# Building a minibinder against a LytTR DNA-binding domain

The target is the DNA-binding domain of a LytTR family transcriptional regulator from the gut bacterium *Phocaeicola plebeius*. Domains of this family bind DNA to control gene expression.

Target sequence: MGNLRVLHSNHIGYFKYISTKKSWEIALTDGSFVRLKGNLRAKNLCAYNDRFIQIHQSYIINIQYLCMIQNNHCIMYPPFHHIYELCISQKYKRELTAYFYQF

The binder is a 94-residue minibinder, and this is where it began.

Starting binder sequence: MTIPFIPKDSPQTKAFIEFAKRLSPEERRRLAKALVEALRDVYPPDSPIFKAAKENLDNDEHSIYYLAILLRVYAAKNGLALDEDDEPVLLVVD

Computed backbone of the complex, before any changes:
């Protein structure tokens, strides 16, 4: 039986798909992780907030925490500044360019 | 390739940009250097953020945006709230 939980979007840094569990988990600002029920898909998660942007088949980020992109990797604001695994696949790269100034 | 992310609809980011615009180029350079020193424990010394900020100190237009980014990092490091577009998300968890 799943539990219902209310999370605030600004406390969510990113979602990571865990293939061995066939489910997404959420990285929160307090450093904890919350695992979601296995029937949720990336499109359902992105629909919760227009700031939840899929960057990879296994990663959805909250763009409020996106600081910089270096070599197709996201550099994040604190408290996610030590997270180095958030890579951007080619399929999703174009969508991200809509969210930043070009210069 | 390094691309700074400046969210188009972020009131906090817009406020930092406007603050940076009101500074002189010398004031921006001095503050950016101070922020790089203050943020040494956030990112590695060879971080693209520090490198890009330093490389753009003498470009009036770019220095505004990199200063805004450094201010945003500083605010986040010190626990200041993000923009308050904070819709609750109702999720079924395991």
């Amino acid at each position: 039986m799943g539990n219902l939980r209310v999370l605030h979007s600004n406390h969510i840094g990113y979602f990571k798909y865990i293939s061995t569990k066939k489910s997404w988990e959420i990285a929160l600002t307090d450093g904890s992780f919350v695992r979601l029920k296995g029937n949720l898909r990336a499109k359902n998660l992105c629909a919760y907030n227009d700031r939840f942007i899929q960057i990879h088949q296994s990663y959805i980020i909250n763009i409020q925490y996106l600081c910089m992109i270096q070599n197709n990797h996201c550099i994040m604001y604190p408290p996610f500044h030590h997270i180095y695994e958030l890579c951007i696949s080619q399929k999703y790269k174009r969508e991200l360019t809509a969210y930043f100034y070009q210069f | 390739m390094t691309i700074p992310f400046i969210p188009k609809d972020s009131p906090q980011t817009k406020a930092f940009i406007e603050f940076a615009k009101r500074l002189s180029p010398e004031e921006r350079r001095r503050l950016a250097k101070a922020l790089v020193e203050a943020l040494r424990d956030v990112y590695p010394p060879d971080s693209p953020i520090f490198k890009a900020a330093k490389e753009n100190l003498d470009n009036d237009e770019h220095s505004i945006y990199y200063l805004a980014i450094l201010l945003r990092v500083y605010a986040a490091k010190n626990g200041l709230a993000l923009d308050e577009d904070d819709e609750p998300v109702l999720l079924v968890v395991d």

The modelled site has two main parts. The binder's N-terminal segment lay along target residues Cys67 to Asn71 and the aromatic stretch Tyr99 to Phe103. Its C-terminal strand paired, backbone to backbone, with target Asn3 to Leu7 and Arg35 to Lys37. Between them, binder helices covered target Tyr77, Pro78 and His81.

Every structure and every verdict on binding here was computed, and no experiment stands behind any of them. Each design altered the best design so far, which was replaced only when a new one was predicted to be better.

## 1. Positions 5, 6 and 92

The first design carried p.Phe5Tyr, p.Ile6Thr and p.Val92Pro. Together they were predicted to leave the binder about equally potent at binding the target, so the starting design remained the best. In the N-terminal segment, Phe5 packed on target Ile63, Leu66, Tyr99 and Phe100; Tyr5 lost only Tyr99 and kept its backbone pairing with Cys67. Residue 6 packed on target Tyr101 either way. In the C-terminal strand, Pro92 kept the pairing with target Lys37 but exchanged Gly2 for Leu4 and Leu40. The balance probably held because most contacts survived.

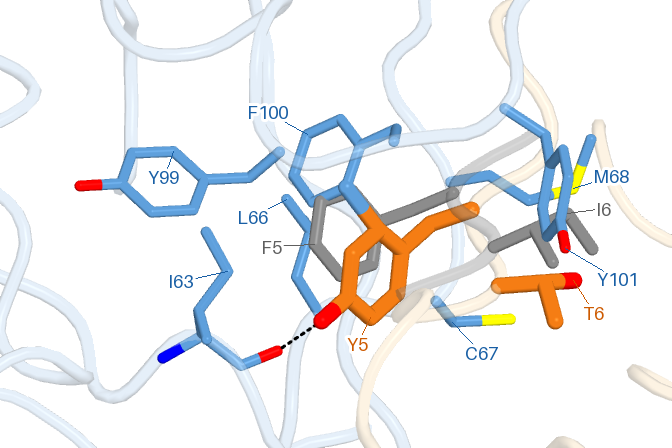
Close-up of p.Phe5Tyr and p.Ile6Thr near target Leu66, Phe100 and Tyr101, with old side chains gray, new ones orange and target residues blue. Each close-up shows one of several predicted models, with close polar atoms joined by dashes; the text counts only contacts that most of the models share.

## 2. Positions 8 and 62

The next design combined p.Lys8Trp and p.His62Ile: probably a worse binder, by prediction, and it was set aside. The Lys8 side chain had hydrogen-bonded to the backbone of target Ala98. Trp8 lost that bond and packed on target Tyr99 and Tyr101 instead. On helix 4, Ile62 still packed on target Phe103, as His62 had. Tryptophan's added aromatic surface may not have repaid the lost polar contact, though the two changes were not separated.

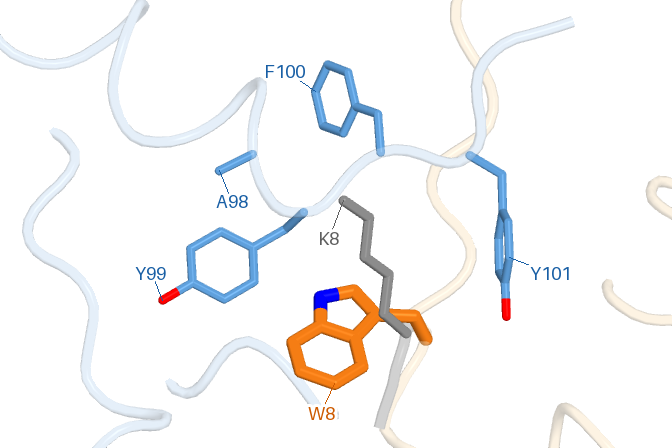
Close-up of p.Lys8Trp near target Ala98, Tyr99, Phe100 and Tyr101.

## 3. Positions 62, 86 and 93

This design brought together p.His62Ile, p.Asp86Leu and p.Val93Thr. The model suggested that they left affinity for the target lower than before, and the starting design stayed in place. This time Ile62 had no steady contact with the target. The Asp86 side chain had hydrogen-bonded to target His8; Leu86 kept only a backbone bond and packing there, and lost Asn10. Thr93 kept its backbone pairing with target Asn3 and added a side-chain bond to that residue's backbone. Losing the polar Asp86 side chain beside His8 may have contributed.

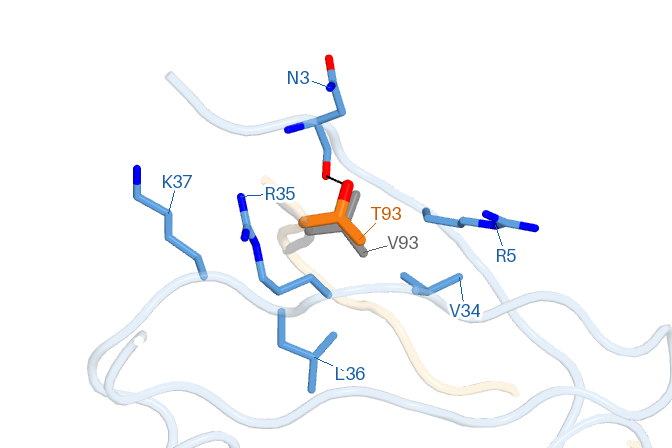
Close-up of p.Val93Thr near target Asn3, Arg5 and Val34.

## 4. Positions 72 and 89

Here the changes were p.Arg72Val and p.Val89Ala. They were predicted to render the binder far less potent at binding the target than the best design so far, which was unchanged. From helix 4, the Arg72 side chain had hydrogen-bonded to the backbone of target Gln64; Val72 kept only the packing on Tyr77. In the C-terminal strand, Val89 had packed on target Ser9, Tyr48 and Phe52. Ala89 lost all three, though it still paired with Leu7. Alanine was probably too small to fill that space, but the loss at Arg72 came with it.

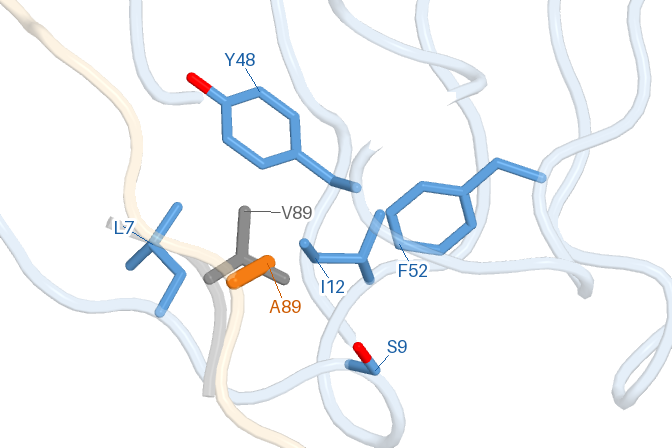
Close-up of p.Val89Ala near target Leu7, Ser9, Tyr48 and Phe52.

## 5. Positions 48 and 83

The pair tested next was p.Pro48Glu with p.Asp83Ser: probably a worse binder, the prediction said, so it was not kept. On helix 3, Pro48 had packed on target Gln70 and Ile75. Glu48 gained a hydrogen bond to Gln70 but gave up Ile75. Asp83 had made only slight contact with target Asn10 and Gln64, and Ser83 made none that lasted. A charged side chain is a poor match for nonpolar Ile75, which may explain part of the loss.

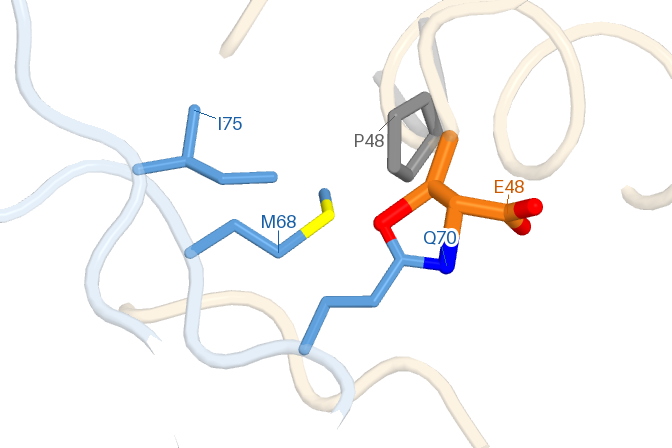
Close-up of p.Pro48Glu near target Met68, Gln70 and Ile75.

## 6. Positions 6 and 7

This design joined p.Ile6Leu and p.Pro7Leu. The model suggested that they left affinity for the target higher than before, and this became the best design so far. Ile6 had packed on target Tyr101; Leu6 also packed on Phe103 and paired with the backbone of Tyr101. Pro7 had only grazed Tyr99, whereas Leu7 packed on target Ile63 and Gln64. Binder Asp85 lost its salt bridge with target Arg51, but the added nonpolar contact probably outweighed it.

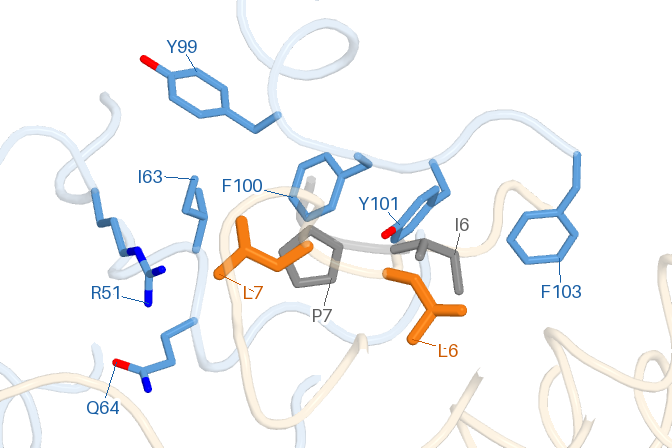
Close-up of p.Ile6Leu and p.Pro7Leu near target Ile63, Gln64, Tyr101 and Phe103.

## 7. Positions 62 and 87

Built on that design, the next carried p.His62Phe and p.Glu87Val. It was predicted to be less potent at binding the target, and the best design so far stood. Phe62 packed on target Phe103 just as His62 had. Residue 87 met target Ser9 through its backbone, and those bonds persisted with valine. The contacts do not explain the drop.

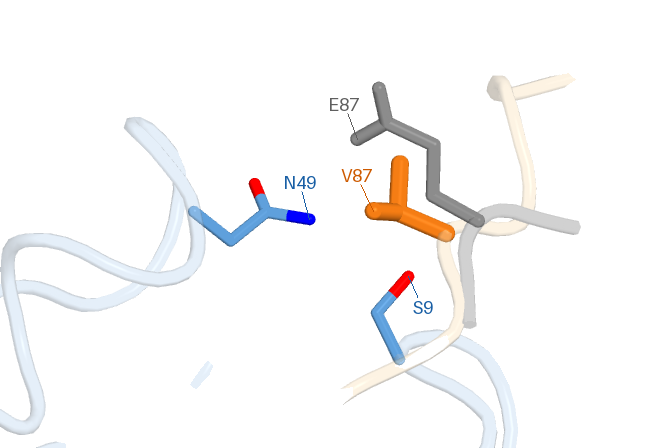
Close-up of p.Glu87Val near target Ser9 and Asn49.

## 8. Positions 69 and 92

Next came p.Ile69Phe and p.Val92Gln: probably a neutral change, as predicted, with nothing carried forward. On helix 4, binder Ile69 had only brushed target Cys67, Tyr77 and Phe103, while Phe69 packed on all three. Gln92 kept its pairing with target Lys37 and exchanged Gly2 for Leu4. Meanwhile, binder Met1 and Ile3 lost their backbone pairings with target Asn71 and Ile69. The larger aromatic contact may have offset those losses.

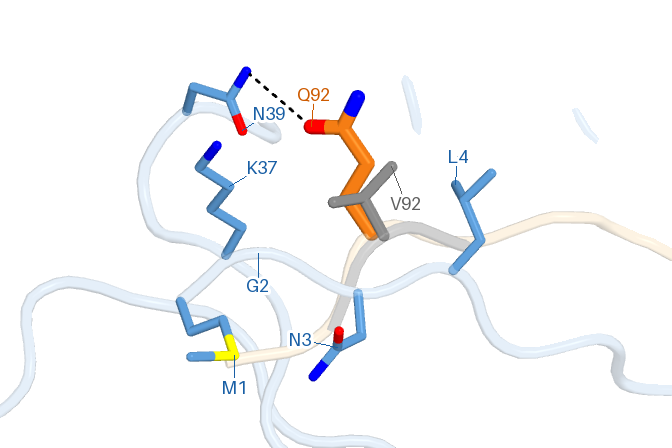
Close-up of p.Val92Gln near target Gly2, Leu4 and Lys37.

## 9. Positions 5 and 82

This design held p.Phe5Leu and p.Leu82Phe. The model suggested that affinity for the target stayed about where it was, so the best design so far was retained. Leu5 kept Phe5's packing on target Leu66 and Phe100 and its pairing with Cys67, and also reached Met68 and Ile69. In the loop after helix 4, Phe82 packed on target Gln64 and Tyr65, as Leu82 had. Both positions probably tolerated the swaps because the side chains remained nonpolar.

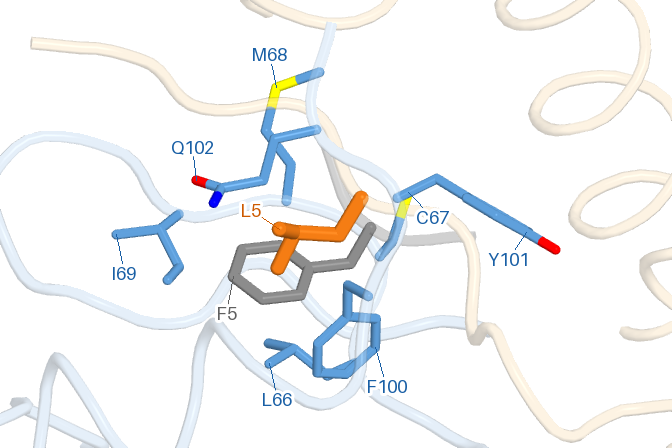
Close-up of p.Phe5Leu near target Leu66, Met68, Ile69 and Phe100.

## 10. Positions 7 and 10

The changes here were p.Leu7Ala and p.Ser10Asp. Together they were predicted to render the binder less potent at binding the target, and they were dropped. Leu7 had packed on target Ile63 and Gln64; Ala7 only grazed Tyr99. Ser10 had lightly touched target Arg51, and Asp10 lightly touched Gln64 instead. The likelier cause is alanine's small size at position 7, although position 10 changed too.

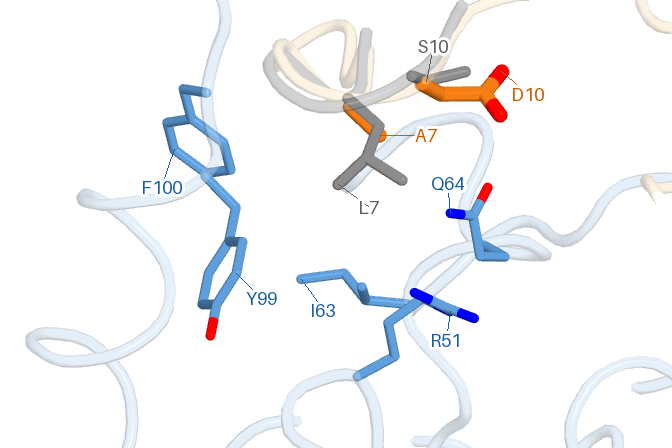
Close-up of p.Leu7Ala and p.Ser10Asp near target Arg51, Ile63, Gln64 and Tyr99.

## 11. Positions 5, 6 and 7

Three neighbours changed at once: p.Phe5Tyr, p.Leu6Thr and p.Leu7Pro. This was probably a worse binder, again by prediction, and it was not adopted. Tyr5 kept target Leu66 but lost Phe100 and the pairing with Cys67. Thr6 paired with Tyr99 instead of Tyr101 and lost Phe103. Pro7 lost Ile63 and Gln64. Binder Met1 and Ile3 also lost their pairings with target Asn71 and Ile69. The segment had probably given up too much nonpolar contact, but no single change can be blamed.

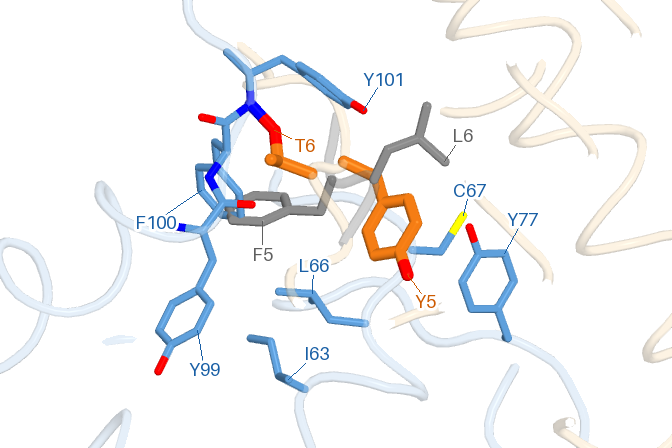
Close-up of p.Phe5Tyr and p.Leu6Thr near target Leu66, Cys67, Tyr99 and Tyr101.

## 12. Positions 5, 42 and 90

This design combined p.Phe5Tyr, p.Val42Ala and p.Leu90Val. The model suggested that they left affinity for the target far lower than before, and the best design so far was untouched. Tyr5 kept its contacts and added target Ile63 and Tyr99. On helix 2, Val42 had packed on target Pro78 and His81; Ala42 kept only a backbone bond to His81. In the C-terminal strand, Val90 lost Leu90's packing on target Val6 but kept its backbone bond to Tyr48. The smaller side chain at 42 may have mattered, though nothing isolates it.

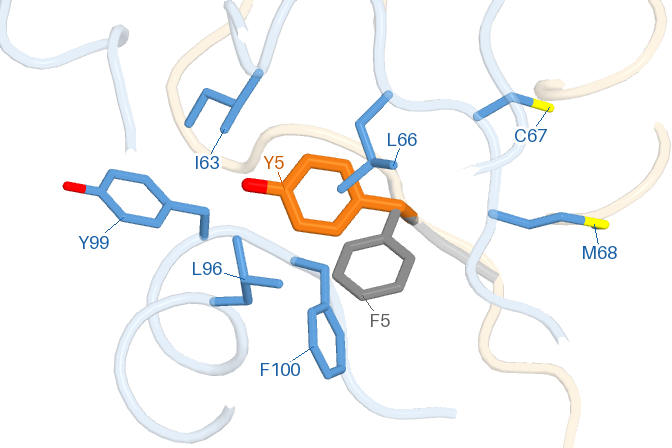
Close-up of p.Phe5Tyr near target Ile63, Leu66, Tyr99 and Phe100.

## 13. Positions 82 and 90

Two prolines were introduced, p.Leu82Pro and p.Leu90Pro. They were predicted to make the binder more potent at binding the target, and this became the best design so far. Pro82 kept the packing on target Gln64 and Tyr65 and added Asn10. Pro90 gave up Val6 but packed on Tyr48, keeping its backbone bond there. Next to it, Val89 gained packing on target Leu7, Ile12 and Phe52. These extra nonpolar contacts may account for the gain, which the two prolines share.

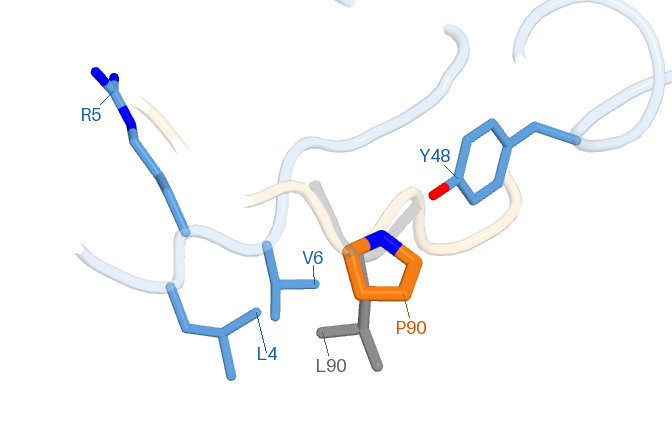
Close-up of p.Leu90Pro near target Val6 and Tyr48.

## 14. Positions 2, 5 and 76

The next design carried p.Thr2Val, p.Phe5Leu and p.Ala76Leu: probably a better binder, on prediction, and the new best design so far. At the N-terminal strand, Val2 kept target Met68 and added Gln70. Leu5 gave up Leu96 but kept Leu66, Met68, Ile69, Phe100 and the pairing with Cys67. On helix 4, Ala76 had packed on target Pro78 alone, while Leu76 also reached Tyr65 and Tyr77. The larger nonpolar side chain at 76 plausibly helped, but the three changes were never tested apart.

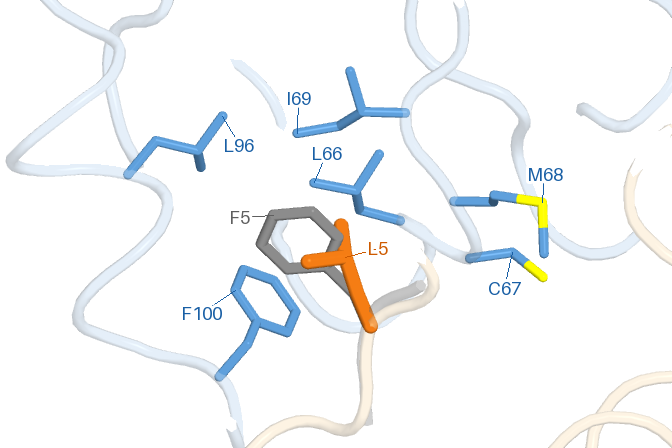
Close-up of p.Phe5Leu near target Leu66, Cys67, Met68, Ile69, Leu96 and Phe100.

## 15. Positions 73 and 91

Here p.Val73Ala was paired with p.Leu91Val. The model suggested that affinity for the target was left about where it was, and the best design so far held. On helix 4, Ala73 kept target Tyr77 but lost Pro78. In the C-terminal strand, Val91 kept its pairing with target Arg5 and its packing on Leu7, Leu36 and Tyr48, and packed on Arg5 as well. Valine is still nonpolar, which probably suited this patch.

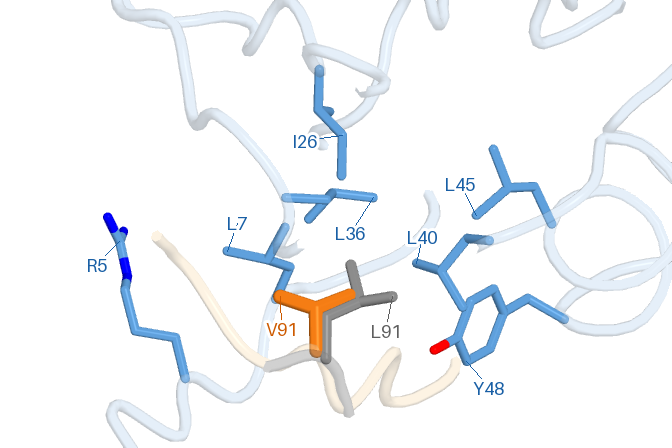
Close-up of p.Leu91Val near target Arg5, Leu7, Leu36 and Tyr48.

## 16. Positions 81 and 92

The last design held p.Ala81Pro and p.Val92Glu. It was predicted to be about equally potent at binding the target, so neither change was carried forward. Residue 81 only grazed target Asn10 with either side chain. Glu92 kept the pairing and packing with target Lys37 but lost Gly2. The surviving backbone pairing may be why position 92 was so tolerant.

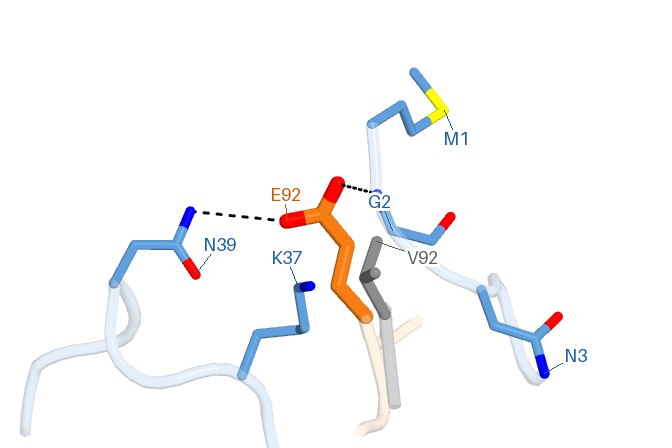
Close-up of p.Val92Glu near target Gly2 and Lys37.

## The overall best design

The overall best was the design carrying p.Thr2Val, p.Phe5Leu and p.Ala76Leu, added to the earlier p.Ile6Leu, p.Pro7Leu, p.Leu82Pro and p.Leu90Pro. It was predicted to bind far better than the starting design, with a confidently modelled interface.

Final binder sequence: MVIPLLLKDSPQTKAFIEFAKRLSPEERRRLAKALVEALRDVYPPDSPIFKAAKENLDNDEHSIYYLAILLRVYALKNGLAPDEDDEPVPLVVD

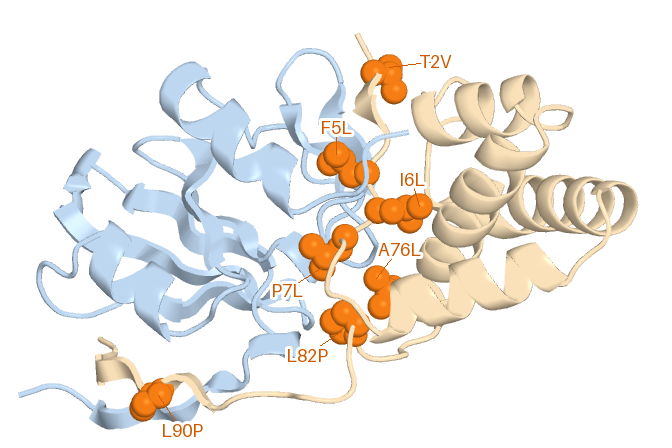
The whole final complex, with the target pale blue, the binder pale orange and side chains that differ from the start as orange spheres.

## What this target wants from a binder

The predictions favor a nonpolar N-terminal segment. Leucines at 5, 6 and 7 sit against target Ile63, Leu66, Met68 and the aromatic stretch from Tyr99 to Phe103. Alanine or proline at 7 appeared only in designs predicted to be worse than the one with leucine. Tyrosine at 5 never accompanied a gain, but it was never tested alone.

At the other edge, the backbone pairing of residues 89 to 94 matters, along with a nonpolar side chain at 89 large enough to reach target Tyr48 and Phe52. Proline at 90 and valine or leucine at 91 fit the predictions. Position 92 accepted proline, glutamine and glutamate with little predicted effect.

Between these edges, the predictions favor leucine at 76 against target Tyr65, Tyr77 and Pro78, and proline at 82. They also favor keeping Val42, Pro48 and His62, and the polar side chains of Lys8, Arg72 and Asp86, which bond to the target. Changes at these six positions appeared only in designs predicted to be worse, always alongside other changes, so each is a reasonable default rather than a proven need. What to avoid, above all, is shrinking nonpolar side chains that are already well packed or giving up polar contacts for bulk alone.